Student: An arginine stands out on a helical face of this stress-response A/B barrel domain-containing protein, where a nanobody is modelled to sit.

The target is MAPIERITMFKIPNDGDRERLLEQYKVLAKTAVKDGKPYIQSLAVGPIVSNPRAKGYTLAVKSTFATLDDMNYYDTECAAHVALKAVARPLCDPEDILTAYYESVL

The starting nanobody is QVKLEESGGGLVQAGGSLRLSCAASGRTFSTSAMGWFRQTPGKERELVAAIVWKVGDAHYADSVKGRFTISRDNAKSTVYLQMNSLKPEDTAVYYCAAIDAEDLDFYWGPGTQVTVSS

Backbone model:
Amino acid sequence: MAPIERITMFKIPNDGDRERLLEQYKVLAKTAVKDGKPYIQSLAVGPIVSNPRAKGYTLAVKSTFATLDDMNYYDTECAAHVALKAVARPLCDPEDILTAYYESVL
Amino acid sequence: QVKLEESGGGLVQAGGSLRLSCAASGRTFSTSAMGWFRQTPGKERELVAAIVWKVGDAHYADSVKGRFTISRDNAKSTVYLQMNSLKPEDTAVYYCAAIDAEDLDFYWGPGTQVTVSS
């Protein structure tokens, strides 16, 4: 019923590594399709403004999916996301990534 | 857990071709994607090609588009990399990788050396 909001944050301290991942998110934004059609309702990506409450996270991603099925497709079947994960994997360990998703109540 | 083993590496002259194979065994039914990465000494592993296991859609690094082709054989749990028009800069250790659909993490093969002489 309600859209799925997804937040991913990365601990990637090296500036060049963050730029590489950001460039791949730009590619993902242009190429992510389900059944030949764009399906990610919105995507925002940016470096985290440094502050003591950031807890070492340096890059933030916010995305919106119409359904849980679309988000699960993103996780397991989307070729654009596979490419993004392949770029990200050498840049940080799974322990350096936080992913949460939820239905908005507002 | 899935286990991966590469084969088909070796020495080849520039302009030549090689075909890499990667056989998956063990727990293979939850694989969402497989692919190939490469690494030169002192550098991070970089993506070469990946294939979404279920639908067969492929992704290529810009440096190999038009020269390399990834394919899969579901019945054999095997992914292939056909490498044509090889260049000295393609010299690297090539690693097979699989992404598990349940934990969304990568599993790696031990690697195979590809050396392209000028």
């Amino acid at each position: 019923m309600a859209p799925i909001e997804r937040i991913t944050m990365f601990k990637i301290p090296n500036d060049g590594d963050r730029e590489r991942l950001l460039e791949q998110y730009k590619v993902l934004a242009k190429t992510a399709v389900k059944d030949g059609k764009p399906y990610i309702q919105s995507l925002a990506v940016g470096p985290i403004v440094s502050n003591p409450r950031a807890k070492g996270y340096t890059l933030a991603v916010k995305s919106t999916f119409a359904t849980l099925d679309d988000m699960n497709y993103y996780d397991t079947e989307c070729a654009a996301h596979v490419a993004l994960k392949a770029v990200a994997r050498p840049l940080c360990d799974p322990e350096d990534i936080l992913t949460a998703y939820y239905e908005s109540v507002l | 857990q899935v286990k991966l083993e590469e084969s088909g590496g070796g020495l080849v002259q520039a302009g030549g071709s090689l075909r890499l194979s990667c056989a998956a065994s063990g727990r293979t039914f939850s694989t969402s994607a497989m692919g190939w990465f490469r690494q030169t000494p002192g550098k991070e592993r970089e993506l070469v090609a990946a294939i979404v296991w279920k639908v067969g859609d492929a992704h290529y690094a810009d440096s190999v588009k038009g020269r390399f082709t990834i394919s899969r054989d579901n019945a054999k749990s095997t992914v292939y990399l056909q490498m044509n028009s090889l260049k000295p800069e393609d010299t690297a250790v090539y690693y097979c990788a699989a992404i598990d659909a349940e934990d969304l993490d990568f599993y790696w093969g031990p690697g195979t050396q590809v050396t392209v002489s000028s």

What does that arginine meet?

Tutor: It is the target's R89, which forms a salt bridge with the nanobody's D105 and lies against its F106. Numbering runs sequentially along each chain, without an antibody scheme. Every structure and outcome here is computed, with effects judged by comparing predicted interfaces, so nothing is measured.

Student: What does the variant S32D/L104S do?

Tutor: The modelled interaction gets much weaker. S32 in CDR1 rests on the target's T76, and L104 in CDR3 on its D75. Adding charge near an acidic patch or losing leucine's bulk could hurt, but no reliable pose emerges to say which.

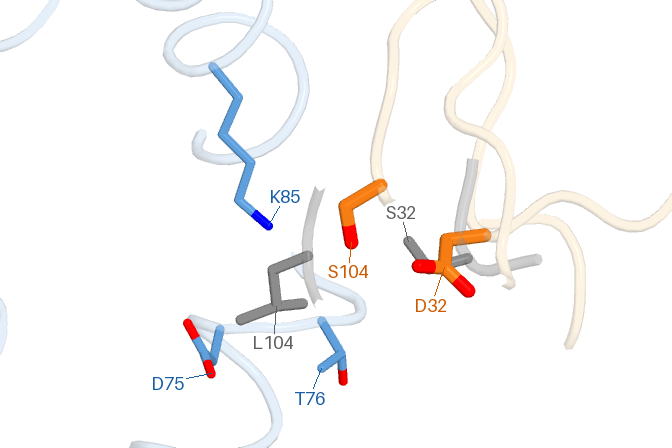
S32D/L104S near the target's D75, T76 and K85, with old side chains gray, new ones orange and target residues blue. Here and below, any dashes link polar atoms that lie close in one sampled model; only those that persist from model to model count as bonds in the text.

Student: And H59D/D105M?

Tutor: This is expected to be a far weaker binder, with no dependable placement. It gives up CDR2 histidine packing on the target's A83 and the salt bridge to R89 together, so the blame cannot be divided.

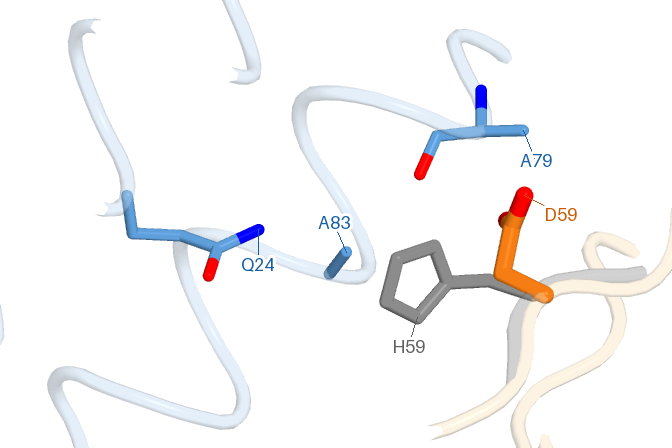
H59D laid onto the earlier pose, near the target's Q24, A79 and A83.

Student: What about I99L/F106L, both in CDR3?

Tutor: Predicted binding drops sharply. Originally I99 grazes the target's V82 and K85, while F106 lies across K85, A86 and R89. The leucines keep the hydrophobic character but change the shape, and the pose becomes uncertain.

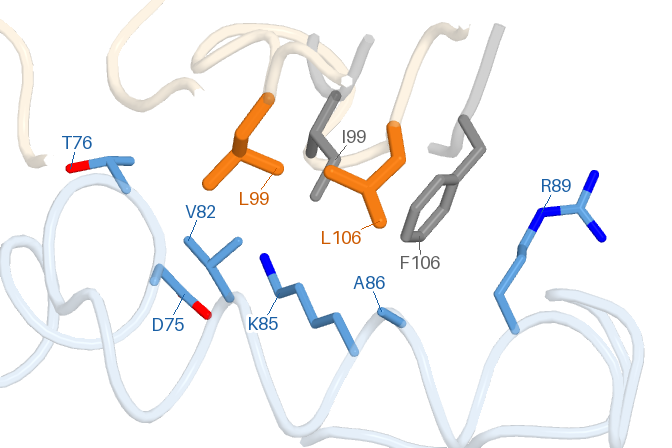
I99L/F106L with the target's V82, K85, A86 and R89.

Student: How does S32A/F106I fare?

Tutor: The modelled interaction is much weaker, without a trustworthy pose. Alanine drops the hydroxyl beside the target's T76, and branched isoleucine may cover the helix less well than a flat ring.

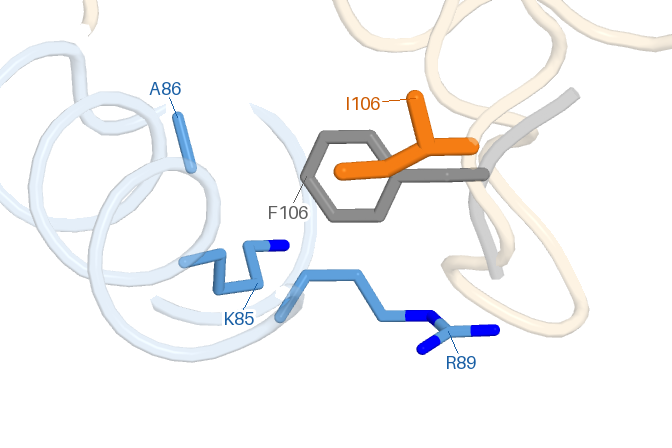
F106I with the target's K85, A86 and R89.

Student: And S32R/A101S?

Tutor: Expect a far weaker binder. The nanobody's S32 touches the target's T76, and A101 in CDR3 just brushes it. Arginine might crowd that spot, though the variant's placement is too uncertain to tell.

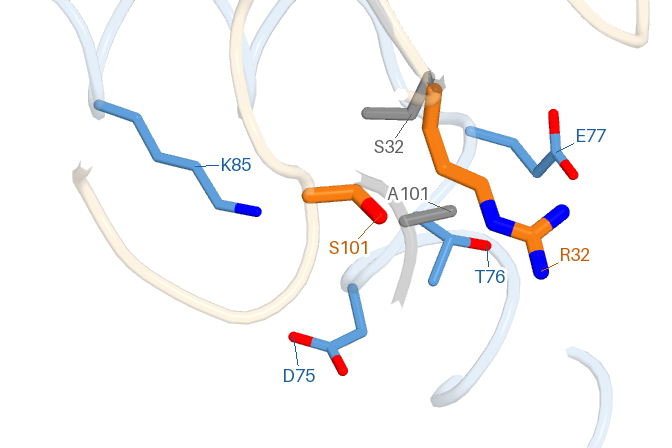
S32R/A101S near the target's D75, T76, E77 and K85.

Student: What does F106L do alone?

Tutor: It greatly weakens the modelled interaction, leaving no convincing pose. This isolates the swap: the ring probably offers the target's A86, and the long stems of K85 and R89, a broad surface that leucine cannot match.

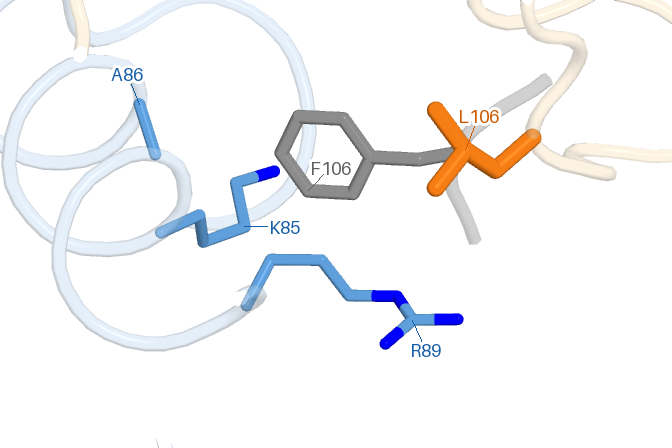
F106L laid onto the earlier pose, beside the target's K85, A86 and R89.

Student: And I99S alone?

Tutor: Predicted binding falls steeply, and the pose is lost. Isoleucine's light touch on the target's V82 and K85 hardly explains that. Perhaps its hydrophobic bulk supports CDR3 itself.

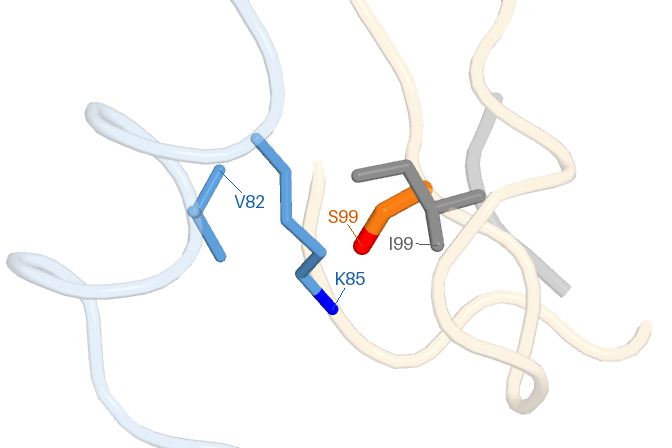
I99S beside the target's V82 and K85.

Student: What happens with S32P/F106Y?

Tutor: It is expected to bind much more weakly, and no firm pose is found. Proline could distort CDR1 near the target's T76, while tyrosine adds a hydroxyl to the ring by A86. Either may be responsible.

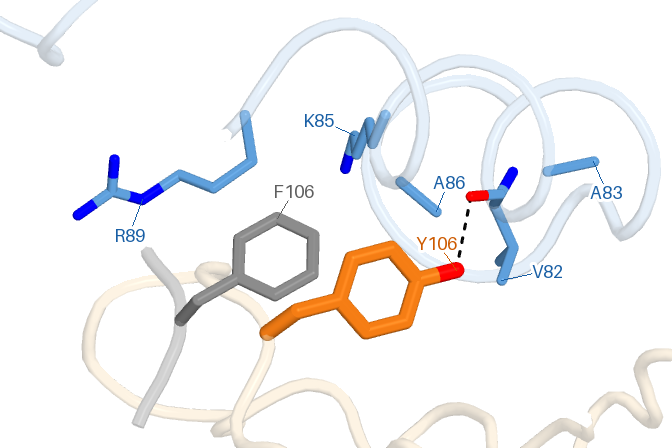
F106Y with the target's V82, A83, K85, A86 and R89.

Student: How about A33V/I99S?

Tutor: The modelled interaction gets weaker. A33 in CDR1 sits against the target's V82, where valine needs more room. But I99S already hurts alone, and without a credible pose valine's role stays unclear.

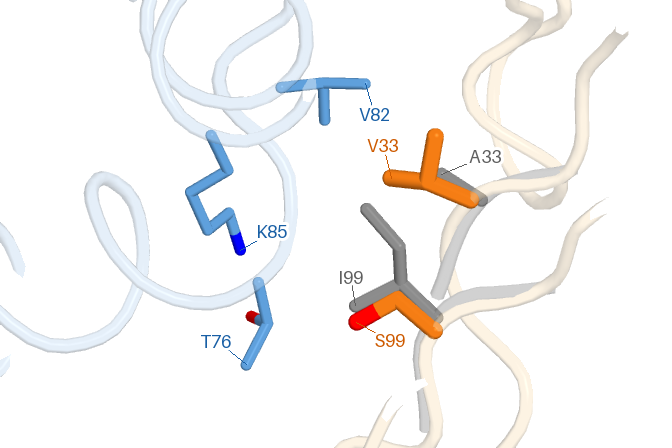
A33V/I99S laid onto the earlier pose, near the target's T76, V82 and K85.

Student: And V55I, in CDR2?

Tutor: That gives a weaker predicted binder with an unsettled pose. Valine only skims the target's E77, so the contacts do not explain why one extra carbon matters.

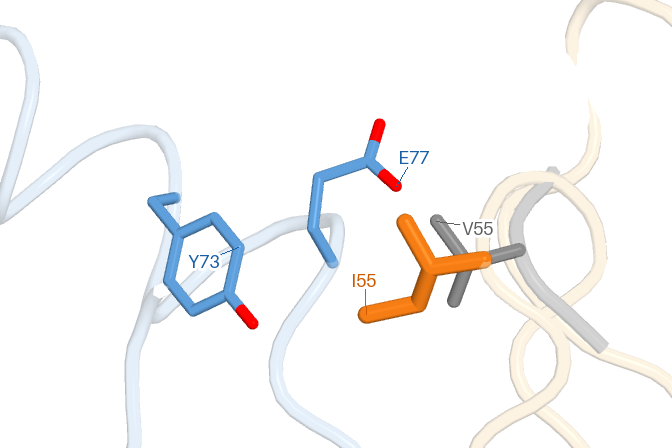
V55I near the target's Y73 and E77.

Student: What of V52L/I99L?

Tutor: Modelled binding is far weaker. V52 in CDR2 nestles against the target's E77, A79 and V82, where a longer leucine may not fit, though I99L could also contribute. No reliable pose results, and the starting sequence remains the working design.

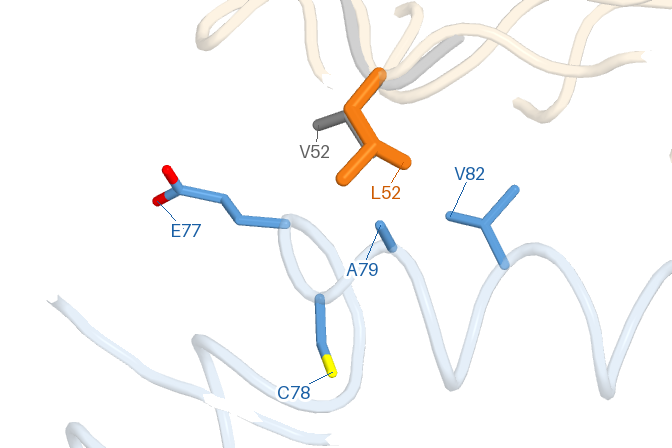
V52L laid onto the earlier pose, with the target's E77, C78, A79 and V82.

Student: What does E102R/L104F do in CDR3?

Tutor: The modelled interaction gets stronger. E102 has no steady contact, whereas R102 forms a salt bridge with the target's D75 and rests on T76. Position 104 leaves D75, its new ring settling among K85, A88, R89, P94 and I97, which plausibly provide a nonpolar bed.

The nanobody's A101 backbone also gains a hydrogen bond to K85, and its L47 reaches A83, while D105 loses its bridge to R89 and F106 its packing on K85. Neither swap earns sole credit, and both enter the working design.

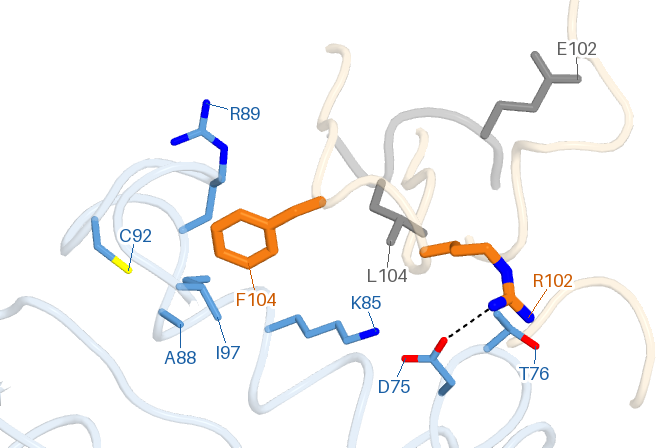
E102R/L104F with the old binder laid onto the new pose, showing the target's D75, T76, K85, R89 and I97.

Student: From there, what about D57T/A101R?

Tutor: It is expected to be a weaker binder. In CDR2, D57 brushes the target's Y73 and A79, and threonine brushes only A79. R101 merely grazes T76 and lacks alanine's backbone hydrogen bond to K85. That loss may matter, even though the nanobody's F106 regains K85.

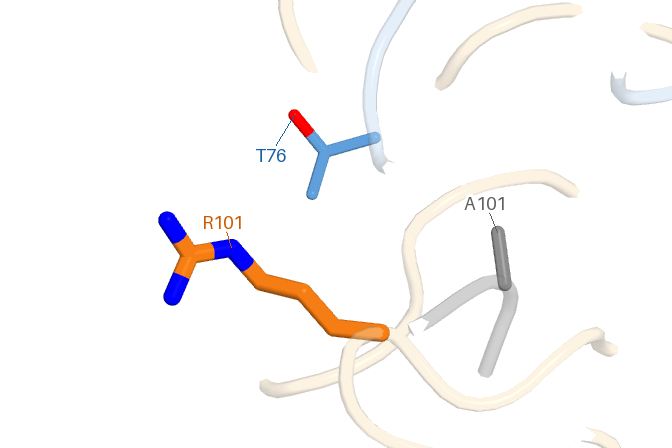
A101R with the old binder laid onto the new pose, beside the target's T76.

Student: And V52Y/R102K?

Tutor: The modelled interaction weakens greatly, with no dependable pose. Tyrosine may be too large for valine's place against the target's E77 and A79. Lysine keeps the positive charge near D75 but has a shorter reach.

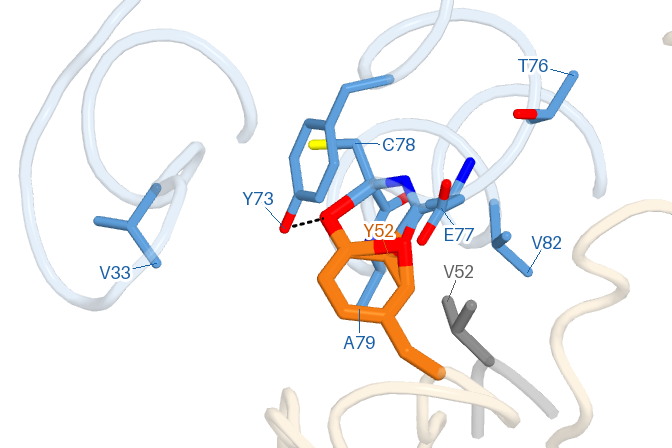
V52Y with the target's Y73, E77, A79 and V82.

Student: How does F104N/F106L fare?

Tutor: Predicted binding is much weaker, and the placement is doubtful. Both rings flanking the target's R89 disappear, and small, polar asparagine seems ill-suited to P94 and I97. Since F106L hurts alone in the starting design, asparagine's share is unknown.

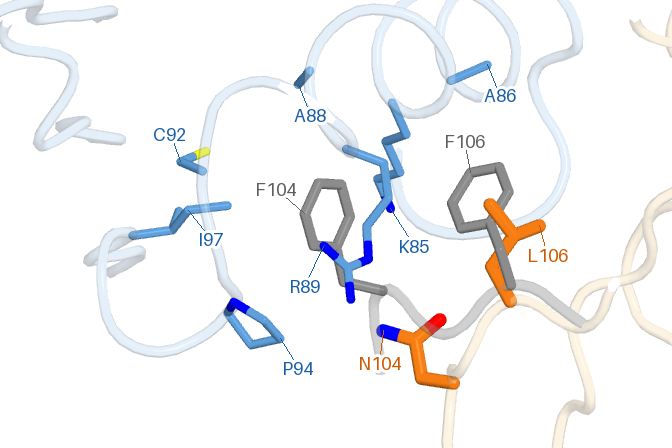
F104N/F106L laid onto the earlier pose, with the target's K85, A86, R89, P94 and I97.

Student: What about R102Y?

Tutor: The modelled interaction is about unchanged. Tyrosine loses the bridge to the target's D75 but still rests on T76, while the nanobody's A101 gains packing on T76 and F106 on K85. The bridge therefore looks replaceable. The working design keeps arginine.

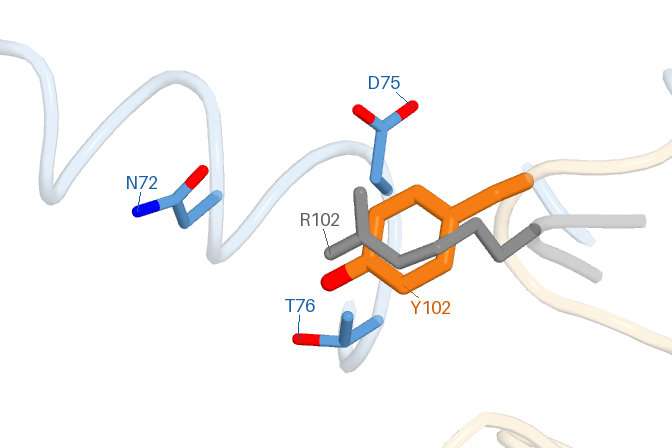
R102Y near the target's N72, D75 and T76.

Student: And A101M?

Tutor: This is expected to be a much stronger binder. Methionine keeps the backbone hydrogen bond to the target's K85 and adds packing on T76, H81, V82 and K85. Its flexible, uncharged chain apparently fills space that alanine leaves empty, and that charged arginine fails to use in the earlier variant.

Elsewhere, the nanobody's S32 hydrogen-bonds to the T76 backbone, A50 meets V82, and F106 regains K85. M101 joins the working design.

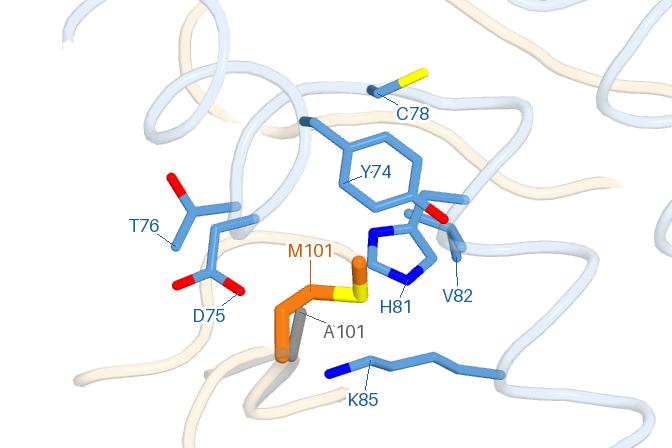
A101M among the target's T76, H81, V82 and K85.

Student: What does A58I/D105A do?

Tutor: Modelled binding gets stronger. Position 58 in CDR2 just skims the target's A79 before and after, and position 105 has no steady contact either way, so the effect seems indirect.

The nanobody's V55 now rests on Y73 and E77, D57 trades its hydrogen bond with Y73 for one to the A79 backbone, and S32 loses its bond to T76. Both swaps carry forward, their separate effects unknown.

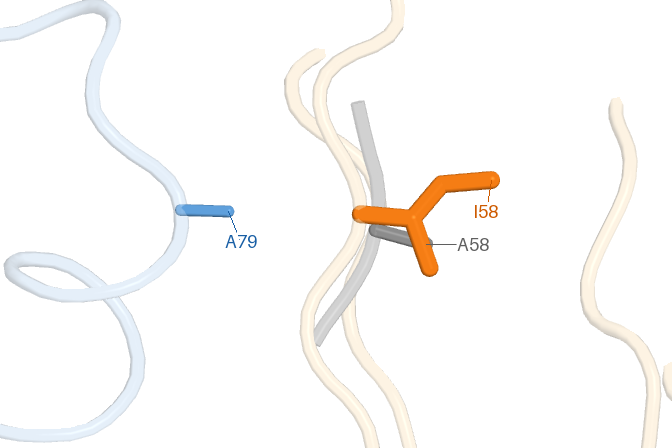
A58I beside the target's A79.

Student: And I58A/F106L?

Tutor: The modelled interaction gets far weaker. Position 58 still only grazes the target's A79, but L106 slips off K85 and A86 to lie on R89 and P90. The nanobody's L47 loses A86, K54 loses E77 and V55 loses Y73, and new contacts with R20, T31 and Y73 evidently fail to compensate. This fits the earlier F106L result, although the reversion at 58 may contribute.

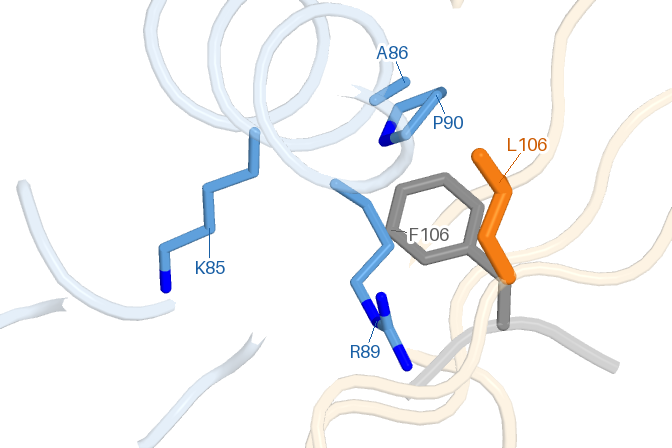
F106L with the target's K85, A86, R89 and P90.

Student: Which design comes out best overall?

Tutor: The one carrying A58I/A101M/E102R/L104F/D105A, which has a confident modelled interface and is expected to be a far stronger binder than the start.

Its sequence is QVKLEESGGGLVQAGGSLRLSCAASGRTFSTSAMGWFRQTPGKERELVAAIVWKVGDIHYADSVKGRFTISRDNAKSTVYLQMNSLKPEDTAVYYCAAIDMRDFAFYWGPGTQVTVSS

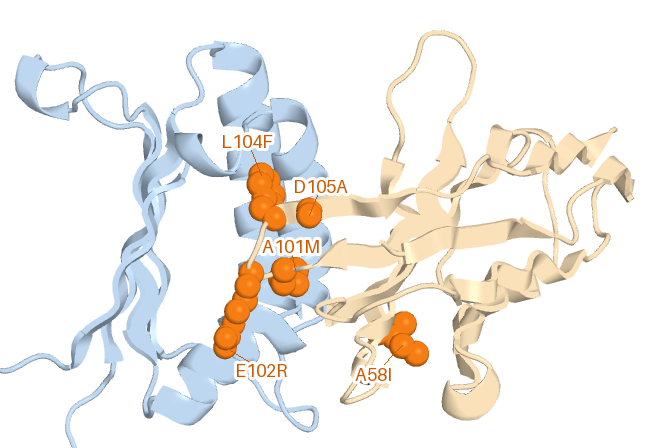
The whole final complex, with the target pale blue, the binder pale orange and side chains differing from the start as orange spheres.

Student: So what does this target want from a binder?

Tutor: The predictions favor hydrophobic CDR3 side chains along its helical face. The clearest cases are methionine at 101, against the target's T76, H81, V82 and K85, and phenylalanine at 106, across K85, A86 and R89. Phenylalanine at 104 suits the patch by P94 and I97, though it is never tested alone. Position 102 accepts arginine or tyrosine against T76, and 105 needs no acid to pair with R89.

Around that core, the favored design keeps the nanobody's compact A33 on V82, and its V52 and V55 along E77. Its D57 bonds to the A79 backbone, H59 covers A79 and A83, and the framework's F37 and L47 rest on A86, with E44 bridging to R20.

The predictions argue against leucine at 106, serine at 99 and isoleucine at 55. Swaps at 32 and larger residues at 52 also look unfavorable, but they appear only in pairs, so that warning is less certain.